Designing a nanobody against bacterial arsenate reductase

The target was bacterial arsenate reductase, an enzyme that reduces arsenate to arsenite.

Target sequence: MSTLTLYHNPRCSKSRQAMALLDDAGVAYQTRLYLKEPLSAAEIKTLIAQLEGPASALVRTKEADYAASGLSPDSNADAIAKALADYPKLLERPLLSDGKSARIGRPPEQILELI

Starting nanobody sequence: QVQLVESGGGLVQPGGSLRLSCAASGFSDYETYILAMGWFRQAPGQGLEAVAAIRLIRGSTYYADSVKGRFTISRDNSKNTLYLQMNSLRAEDTAVYYCAASRALIIIPGSGKVYWGQGTLVTVSS

Here is the predicted structure of the unmutated complex.
């Protein structure tokens, strides 16, 4: 039985929509408020390994912290993990993990692929 | 408006076969999050019994013990039609069969998350 974790920003409408989808589905899940409890670089590396797609998909490049992070389009997974640990606002959301696979919910219903 | 229409019921002898169909219509793009579909049945004087279900995204299936090995739930590639193949039919399979679709992963009768068809009668008799 896999544990579902929703990486959530309550101020983000797509993140709220993802939570509503999980509630409607009737599945148990844990919520990680990643802006209040930032992810470590190790946690982010784990999510990168679980993700279908490039590590860069986890980065919100239009966020103001992007310039401060030193990231570029050529940055590798290690650089991305460090930057997201240092600048939690850069993490793309919503993000759902079942401990083996991860999905970004853009659109929100893509997270339903894990349940 | 979501609508489910069952067909394929009828009279069949013990040991025979029937294939039930459930045509789904009225879904908008937003209602593509229906997560499970299934078949329920109600024999005369009995309560509603879950027969089989399928999770639409992952494809996992459930069968009641009374039908395992005899019934097969499936759906078409378009995902708009649900089927129940019923083989080796017995008198106790006589019932009205209902198609259900649910926004939840588990289909709970009575929930506001479940849509129902009107039913199709299956009679198994000599």
């Amino acid at each position: 039985m896999s544990t579902l974790t929703l990486y959530h920003n309550p101020r983000c409408s797509k993140s709220r929509q993802a939570m509503a989808l999980l509630d409607d589905a009737g599945v148990a899940y844990q919520t990680r408020l990643y802006l209040k409890e930032p992810l470590s670089a190790a946690e982010i590396k784990t999510l990168i390994a679980q993700l279908e797609g490039p590590a860069s998909a986890l980065v919100r490049t239009k966020e103001a912290d992007y310039a401060a992070s030193g990231l570029s389009p050529d940055s590798n997974a290690d650089a991305i993990a460090k930057a997201l640990a240092d600048y939690p606002k850069l993490l793309e959301r919503p993000l759902l993990s079942d401990g083996k696979s991860a999905r970004i919910g853009r659109p929100p219903e893509q997270i339903l692929e894990l349940i | 408006q979501v609508q489910l229409v069952e067909s394929g019921g009828g009279l069949v002898q013990p040991g025979g076969s029937l294939r039930l169909s459930c045509a789904a219509s009225g879904f908008s793009d937003y209602e593509t999050y229906i997560l499970a579909m299934g078949w329920f049945r109600q024999a005369p004087g009995q309560g509603l019994e879950a027969v089989a279900a399928i999770r639409l995204i992952r494809g996992s299936t459930y069968y009641a013990d009374s039908v395992k090995g005899r019934f097969t739930i499936s759906r078409d590639n378009s995902k708009n039609t649900l089927y129940l193949q019923m083989n080796s039919l017995r008198a106790e399979d006589t019932a009205v069969y209902y198609c259900a679709a649910s926004r939840a992963l588990i289909i709970i009768p009575g929930s506001g998350k479940v849509y129902w068809g009107q039913g199709t009668l299956v009679t198994v008799s000599s």

The site was mostly helical and brought together two stretches of the target. One supplied Gln17, Ala20, Leu21, Asp23, Asp24 and Ala25, followed by loop residues Gly26 and Val27. The other supplied Glu109, Leu112, Glu113, Leu114 and the terminal Ile115.

All structures and binding effects described here were computed, not measured. Each design was made from the best one so far, called the reference, and compared with it. Numbering is sequential along each chain and follows no antibody scheme.

1. The p.Asp29Asn and p.Ala104Ser changes, in the binding loops CDR1 and CDR3, left predicted affinity about the same. The starting nanobody could not be placed reliably on the target, so there were no earlier contacts to compare. In this design, binder Asn29 found no consistent partner, and Ser104 only grazed target Asp24 and Ala25. The starting sequence remained the reference.

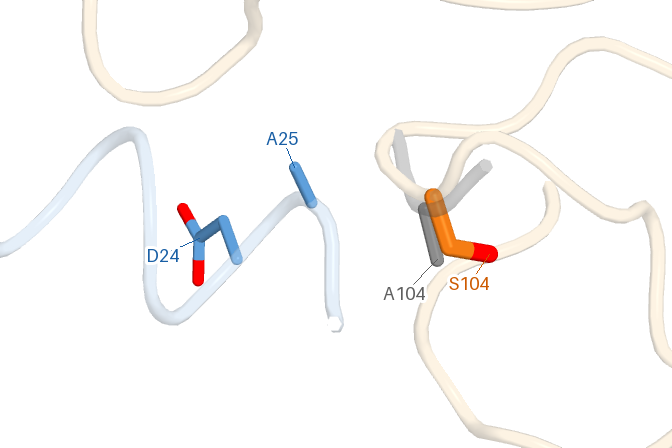
The p.Ala104Ser change beside target Asp24 and Ala25, with the old side chain in gray, the new one in orange and target residues in blue. Throughout, dashed lines are the polar contacts of just the one model drawn; the description keeps to bonds found in a majority of the models.

2. With p.Arg58Val in CDR2 and p.Arg103Asn in CDR3 installed, the nanobody was predicted to be an inferior binder. Neither it nor the reference had a dependable position on the target. Giving up two positive charges may have been costly against an acidic site, and the pair was dropped.

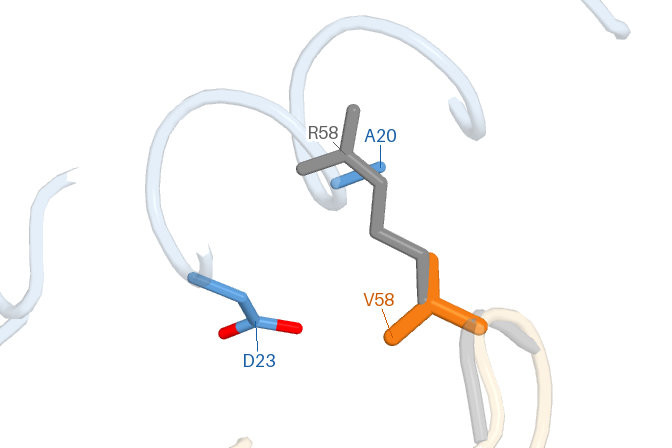
The p.Arg58Val change near target Ala20 and Asp23, with the old binder overlaid on the new pose.

3. A design with p.Tyr33Thr and p.Leu35Arg, both in CDR1, came out behind the reference in predicted binding. It traded an aromatic ring for a small polar group and a hydrophobic side chain for a charged one. Less nonpolar surface may have hurt, but the placement was too uncertain to say. Neither change was kept.

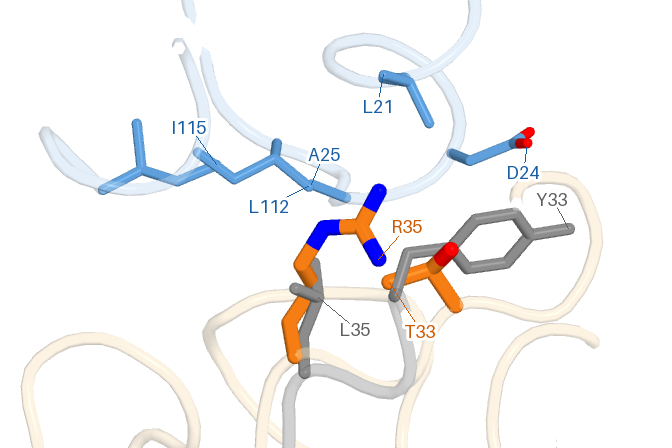
The p.Tyr33Thr and p.Leu35Arg changes with target Leu21, Asp24, Ala25, Leu112 and Ile115.

4. After p.Arg103Thr and p.Leu105Val in CDR3, modelled binding was reduced. The loop lost a positive charge and gained two beta-branched residues, which restrict the shapes a backbone can adopt. No trustworthy contacts emerged to show whether either effect mattered, and the reference stood.

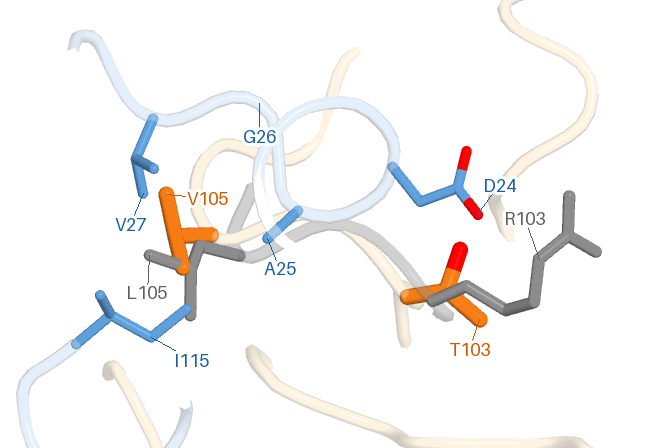
The p.Arg103Thr and p.Leu105Val changes with target Asp24, Ala25, Gly26, Val27 and Ile115.

5. When p.Ile57Tyr in CDR2 and p.Arg103Phe in CDR3 were made, the nanobody was expected to bind worse. Aromatic rings often anchor interfaces, but these did not settle the binder into a clear orientation. This design again removed the charge at binder position 103, though never as a lone change, and it was set aside.

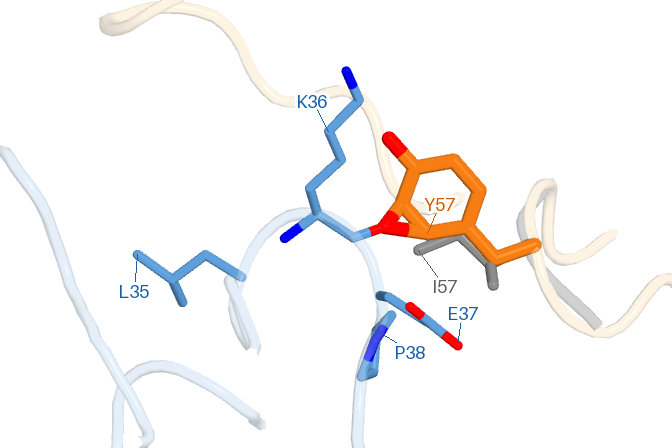
The p.Ile57Tyr change near target Leu35, Lys36, Glu37 and Pro38, with the old binder overlaid on the new pose.

6. The binder carrying p.Leu35Phe in CDR1 and p.Arg58Thr in CDR2 underperformed the reference in predicted binding. One side chain became bulkier, while the other lost its reach and charge. The binding geometry stayed unresolved, so contacts could not explain the decline. Both changes were discarded.

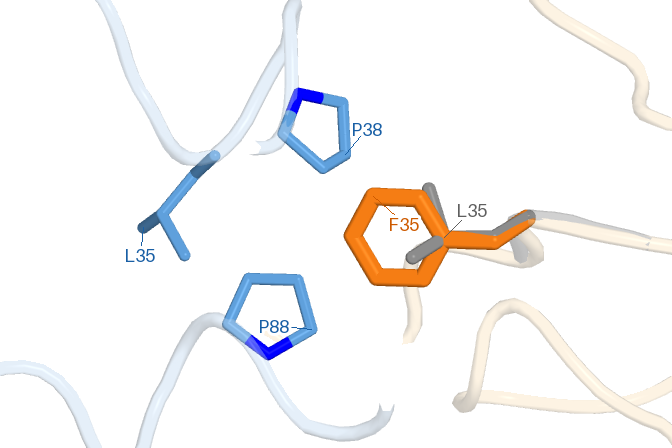
The binder's p.Leu35Phe change near target Leu35, Pro38 and Pro88, with the old binder overlaid on the new pose.

7. The p.Asp29Asn and p.Arg103Lys changes boosted predicted affinity. The binder now took up a defined position, with Lys103 resting against target Asp24 and forming a salt bridge to it, while binder Asn29 made no lasting contact. Lysine suits a carboxylate partner, but the original arginine was positive too, so that pairing alone did not explain the gain. Nor had p.Asp29Asn brought a gain alongside p.Ala104Ser. Both changes went forward in the new reference.

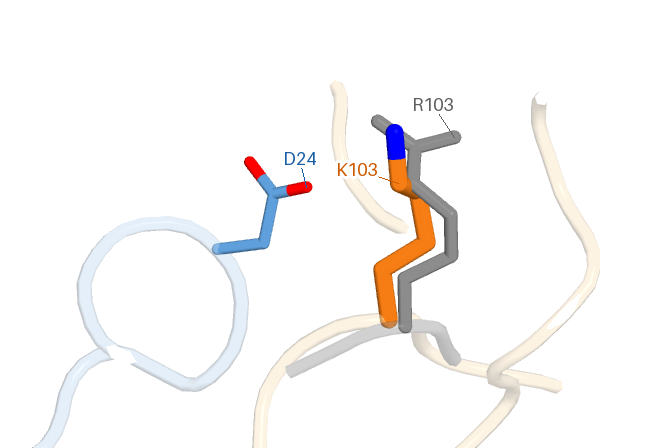
The p.Arg103Lys change beside target Asp24.

8. With p.Leu35Val in CDR1 and p.Ala104Trp in CDR3 installed, the design was predicted to be a far inferior binder. In the reference, binder Leu35 lay against target Ala25, and binder Ala104 brushed target Asp24 and Ala25. Afterwards the nanobody had no reliable placement. Tryptophan may have been too large for so close an approach, or valine too short to maintain the packing. The reference stayed as it was.

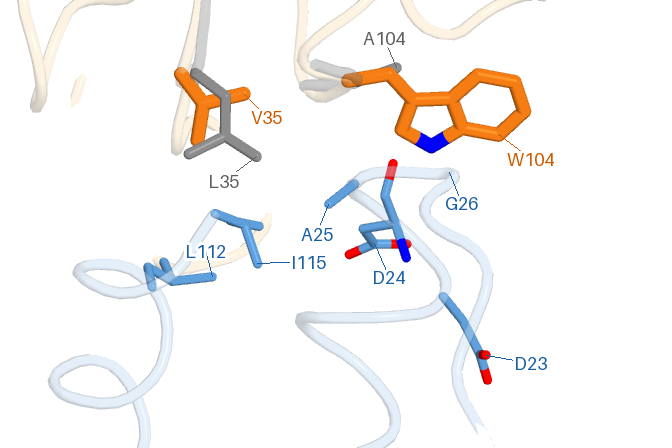
The p.Leu35Val and p.Ala104Trp changes overlaid on the earlier pose, near target Asp24, Ala25, Leu112 and Ile115.

9. A design combining p.Glu31Arg, p.Ile57Leu and p.Ile106Lys, one in each CDR, came out far ahead in predicted binding. Binder Glu31 had lacked a steady partner, whereas Arg31 lightly touched target Asp24. Binder Leu57 sat against target Leu112, as isoleucine had, and position 106 made no consistent contact before or after. Elsewhere, binder Tyr30 gained packing against target Ala20. These differences were modest for so large a gain, which may also have reflected a more positive binder facing an acidic site. All three changes entered the reference, their separate contributions unknown.

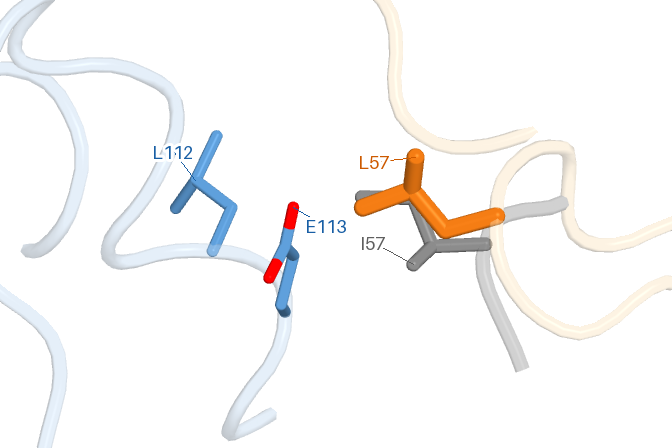
The p.Ile57Leu change beside target Leu112 and Glu113.

10. After p.Tyr30Phe and p.Tyr33Arg in CDR1 and p.Ser60Thr in CDR2, modelled binding was sharply reduced. Binder Tyr30 had covered target Gln17, Ala20 and Leu21, and binder Tyr33 had covered target Leu21, Glu109 and Leu112. Binder Ser60 had no regular partner. The new design lost its defined position and was dropped. Putting a charge in place of a ring beside two leucines seemed the likeliest cause, though that change was not isolated.

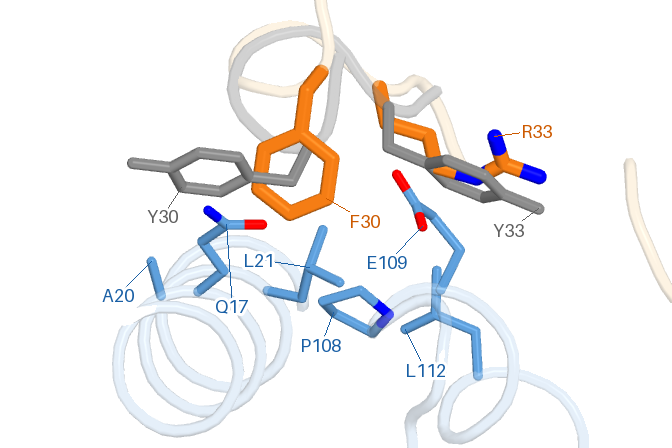
The p.Tyr30Phe and p.Tyr33Arg changes with target Gln17, Ala20, Leu21, Glu109 and Leu112.

11. When p.Tyr30Asn, p.Arg58His and p.Ala104Ile were made, the nanobody was expected to bind far worse. Binder Arg58 had hydrogen-bonded to the backbone of target Leu114 and Ile115, while binder Ala104 had nestled against target Ala25. No convincing arrangement survived. Histidine may have lacked the reach, isoleucine may have crowded the target, and asparagine offered less packing surface than the binder's Tyr30 ring. None was retained.

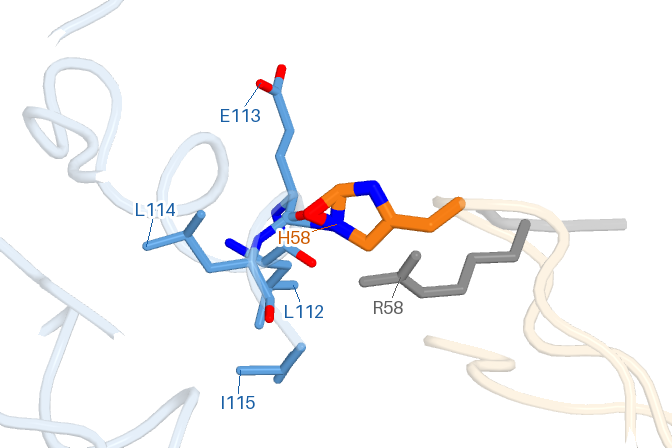
The p.Arg58His change with target Leu112, Glu113, Leu114 and Ile115.

12. The binder carrying p.Lys103Arg and p.Pro109Val in CDR3 roughly matched the reference in predicted binding. Arginine kept both the packing and the salt bridge with target Asp24, and binder position 109 had no stable contact as either residue. In this background, either long, positive side chain appeared to serve at position 103. The reference kept Lys103 and Pro109.

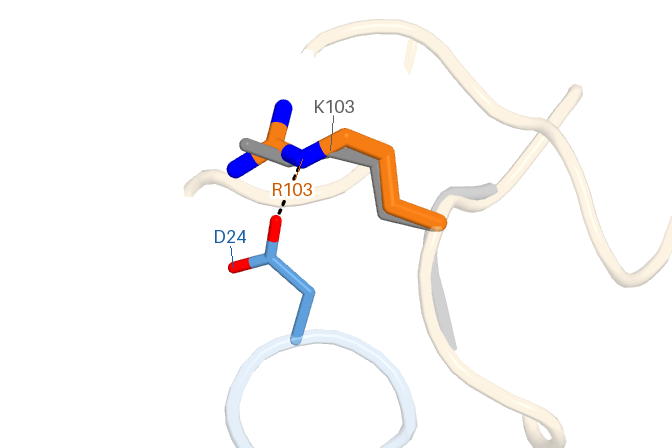
The p.Lys103Arg change beside target Asp24.

13. The p.Leu105Phe and p.Lys113Tyr changes in CDR3 severely compromised predicted affinity. The backbone of binder Leu105 had hydrogen-bonded to that of target Ala25. Binder Lys113 had leaned on target Asp24 and hydrogen-bonded to the backbone of Asp23 and Asp24. With both replaced, the placement became uncertain. Lysine suits the exposed carbonyls at a helix end, a role tyrosine may have filled poorly, and phenylalanine could have displaced the loop. The pair was rejected.

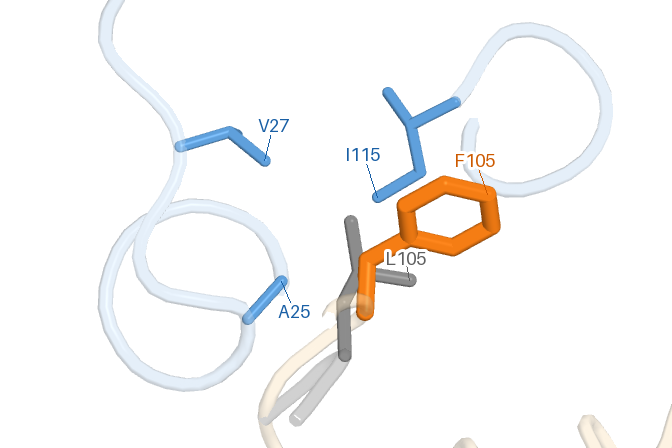
The p.Leu105Phe change overlaid on the earlier pose, with target Ala25, Val27 and Ile115.

14. With p.Asn29Gly and p.Tyr30Trp installed in CDR1, the nanobody was predicted to be a superior binder. Trp30 preserved tyrosine's packing against target Gln17, Ala20 and Leu21 and added a hydrogen bond to Gln17. Binder position 29 lost its faint contact with target Glu109, and binder Tyr33 stopped packing against target Leu21. Tryptophan's broad ring and hydrogen-bond donor plausibly suited this partly polar patch, although glycine's flexibility may also have helped. This design became the reference.

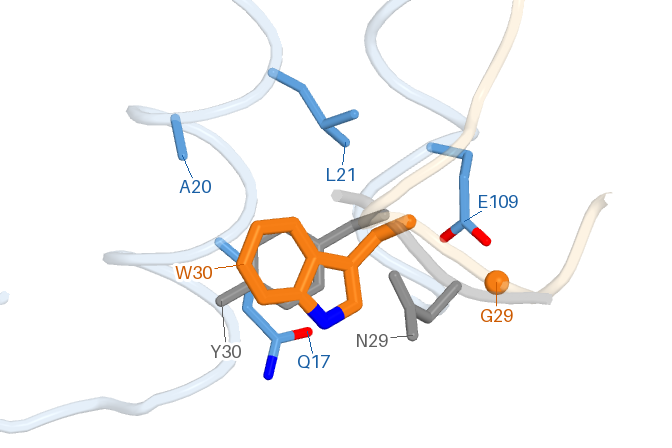
The p.Asn29Gly and p.Tyr30Trp changes with target Gln17, Ala20, Leu21 and Glu109.

15. A design with p.Trp30Phe, p.Tyr33Arg and p.Lys103Arg came out far behind the reference in predicted binding. It had no dependable orientation and was not kept. Phenylalanine could not reproduce the hydrogen bond to target Gln17, and binder position 33 lost the ring that had rested on target Glu109 and Leu112. Because binder Arg103 had paired with target Asp24 in design 12, the CDR1 changes were the stronger suspects.

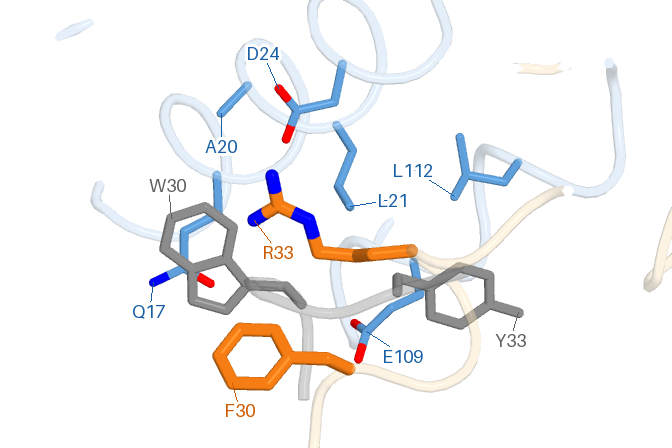
The p.Trp30Phe and p.Tyr33Arg changes overlaid on the earlier pose, with target Gln17, Ala20, Leu21, Glu109 and Leu112.

16. After p.Leu35Gln in CDR1 and p.Leu105Val in CDR3, modelled binding was greatly reduced. Binder Leu35 had spanned target Ala25 and Leu112. Binder Leu105 had fitted against target Val27 and Ile115 while making its backbone bond to Ala25. The altered nanobody could no longer be placed with confidence, perhaps because glutamine was too polar or valine too short for this hydrophobic surface. Neither change was carried forward.

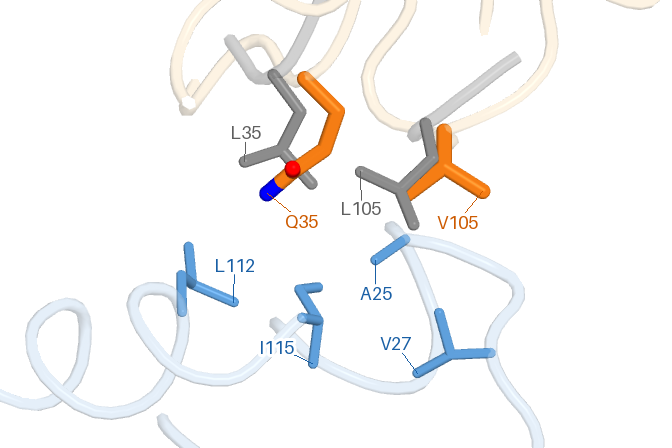
The p.Leu35Gln and p.Leu105Val changes with target Ala25, Val27, Leu112 and Ile115.

The best overall was design 14, which had a confidently modelled interface and was predicted to bind far better than the starting nanobody. Its net changes were p.Asp29Gly, p.Tyr30Trp, p.Glu31Arg, p.Ile57Leu, p.Arg103Lys and p.Ile106Lys.

Final sequence: QVQLVESGGGLVQPGGSLRLSCAASGFSGWRTYILAMGWFRQAPGQGLEAVAAIRLLRGSTYYADSVKGRFTISRDNSKNTLYLQMNSLRAEDTAVYYCAASKALKIIPGSGKVYWGQGTLVTVSS

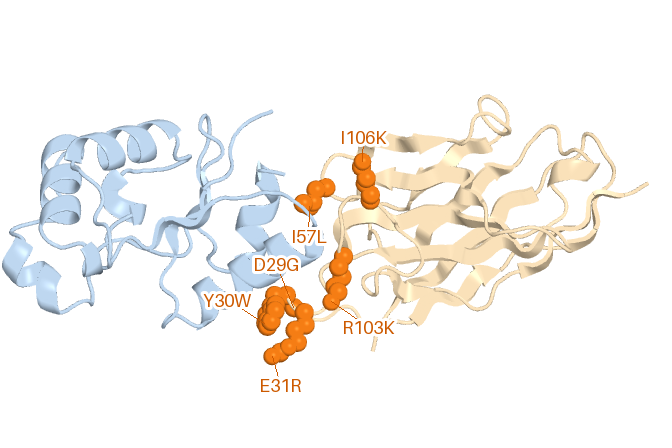
The whole final complex, with the target in pale blue, the binder in pale orange and side chains that differ from the start as orange spheres.

The predictions favored a binder that covered the site's nonpolar surface with aromatic and leucine side chains. Binder Trp30 lay across target Gln17, Ala20 and Leu21, with a hydrogen bond to the glutamine. Binder Tyr33, Leu35 and Leu57 gathered around target Leu112. In CDR3, a small Ala104 fitted against target Ala25, and Leu105 combined a backbone bond to that alanine with packing against target Val27 and Ile115.

Around that surface, the predictions favored long, positive side chains: lysine or arginine at binder position 103 for target Asp24, binder Lys113 for the backbone of target Asp23 and Asp24, and binder Arg58 for the backbone of target Glu113, Leu114 and Ile115. They disfavored designs that removed those charges, put bulk at binder position 104, or replaced binder Tyr33, Leu35 or Leu105. Since every design combined changes, these preferences for individual positions remained inferences.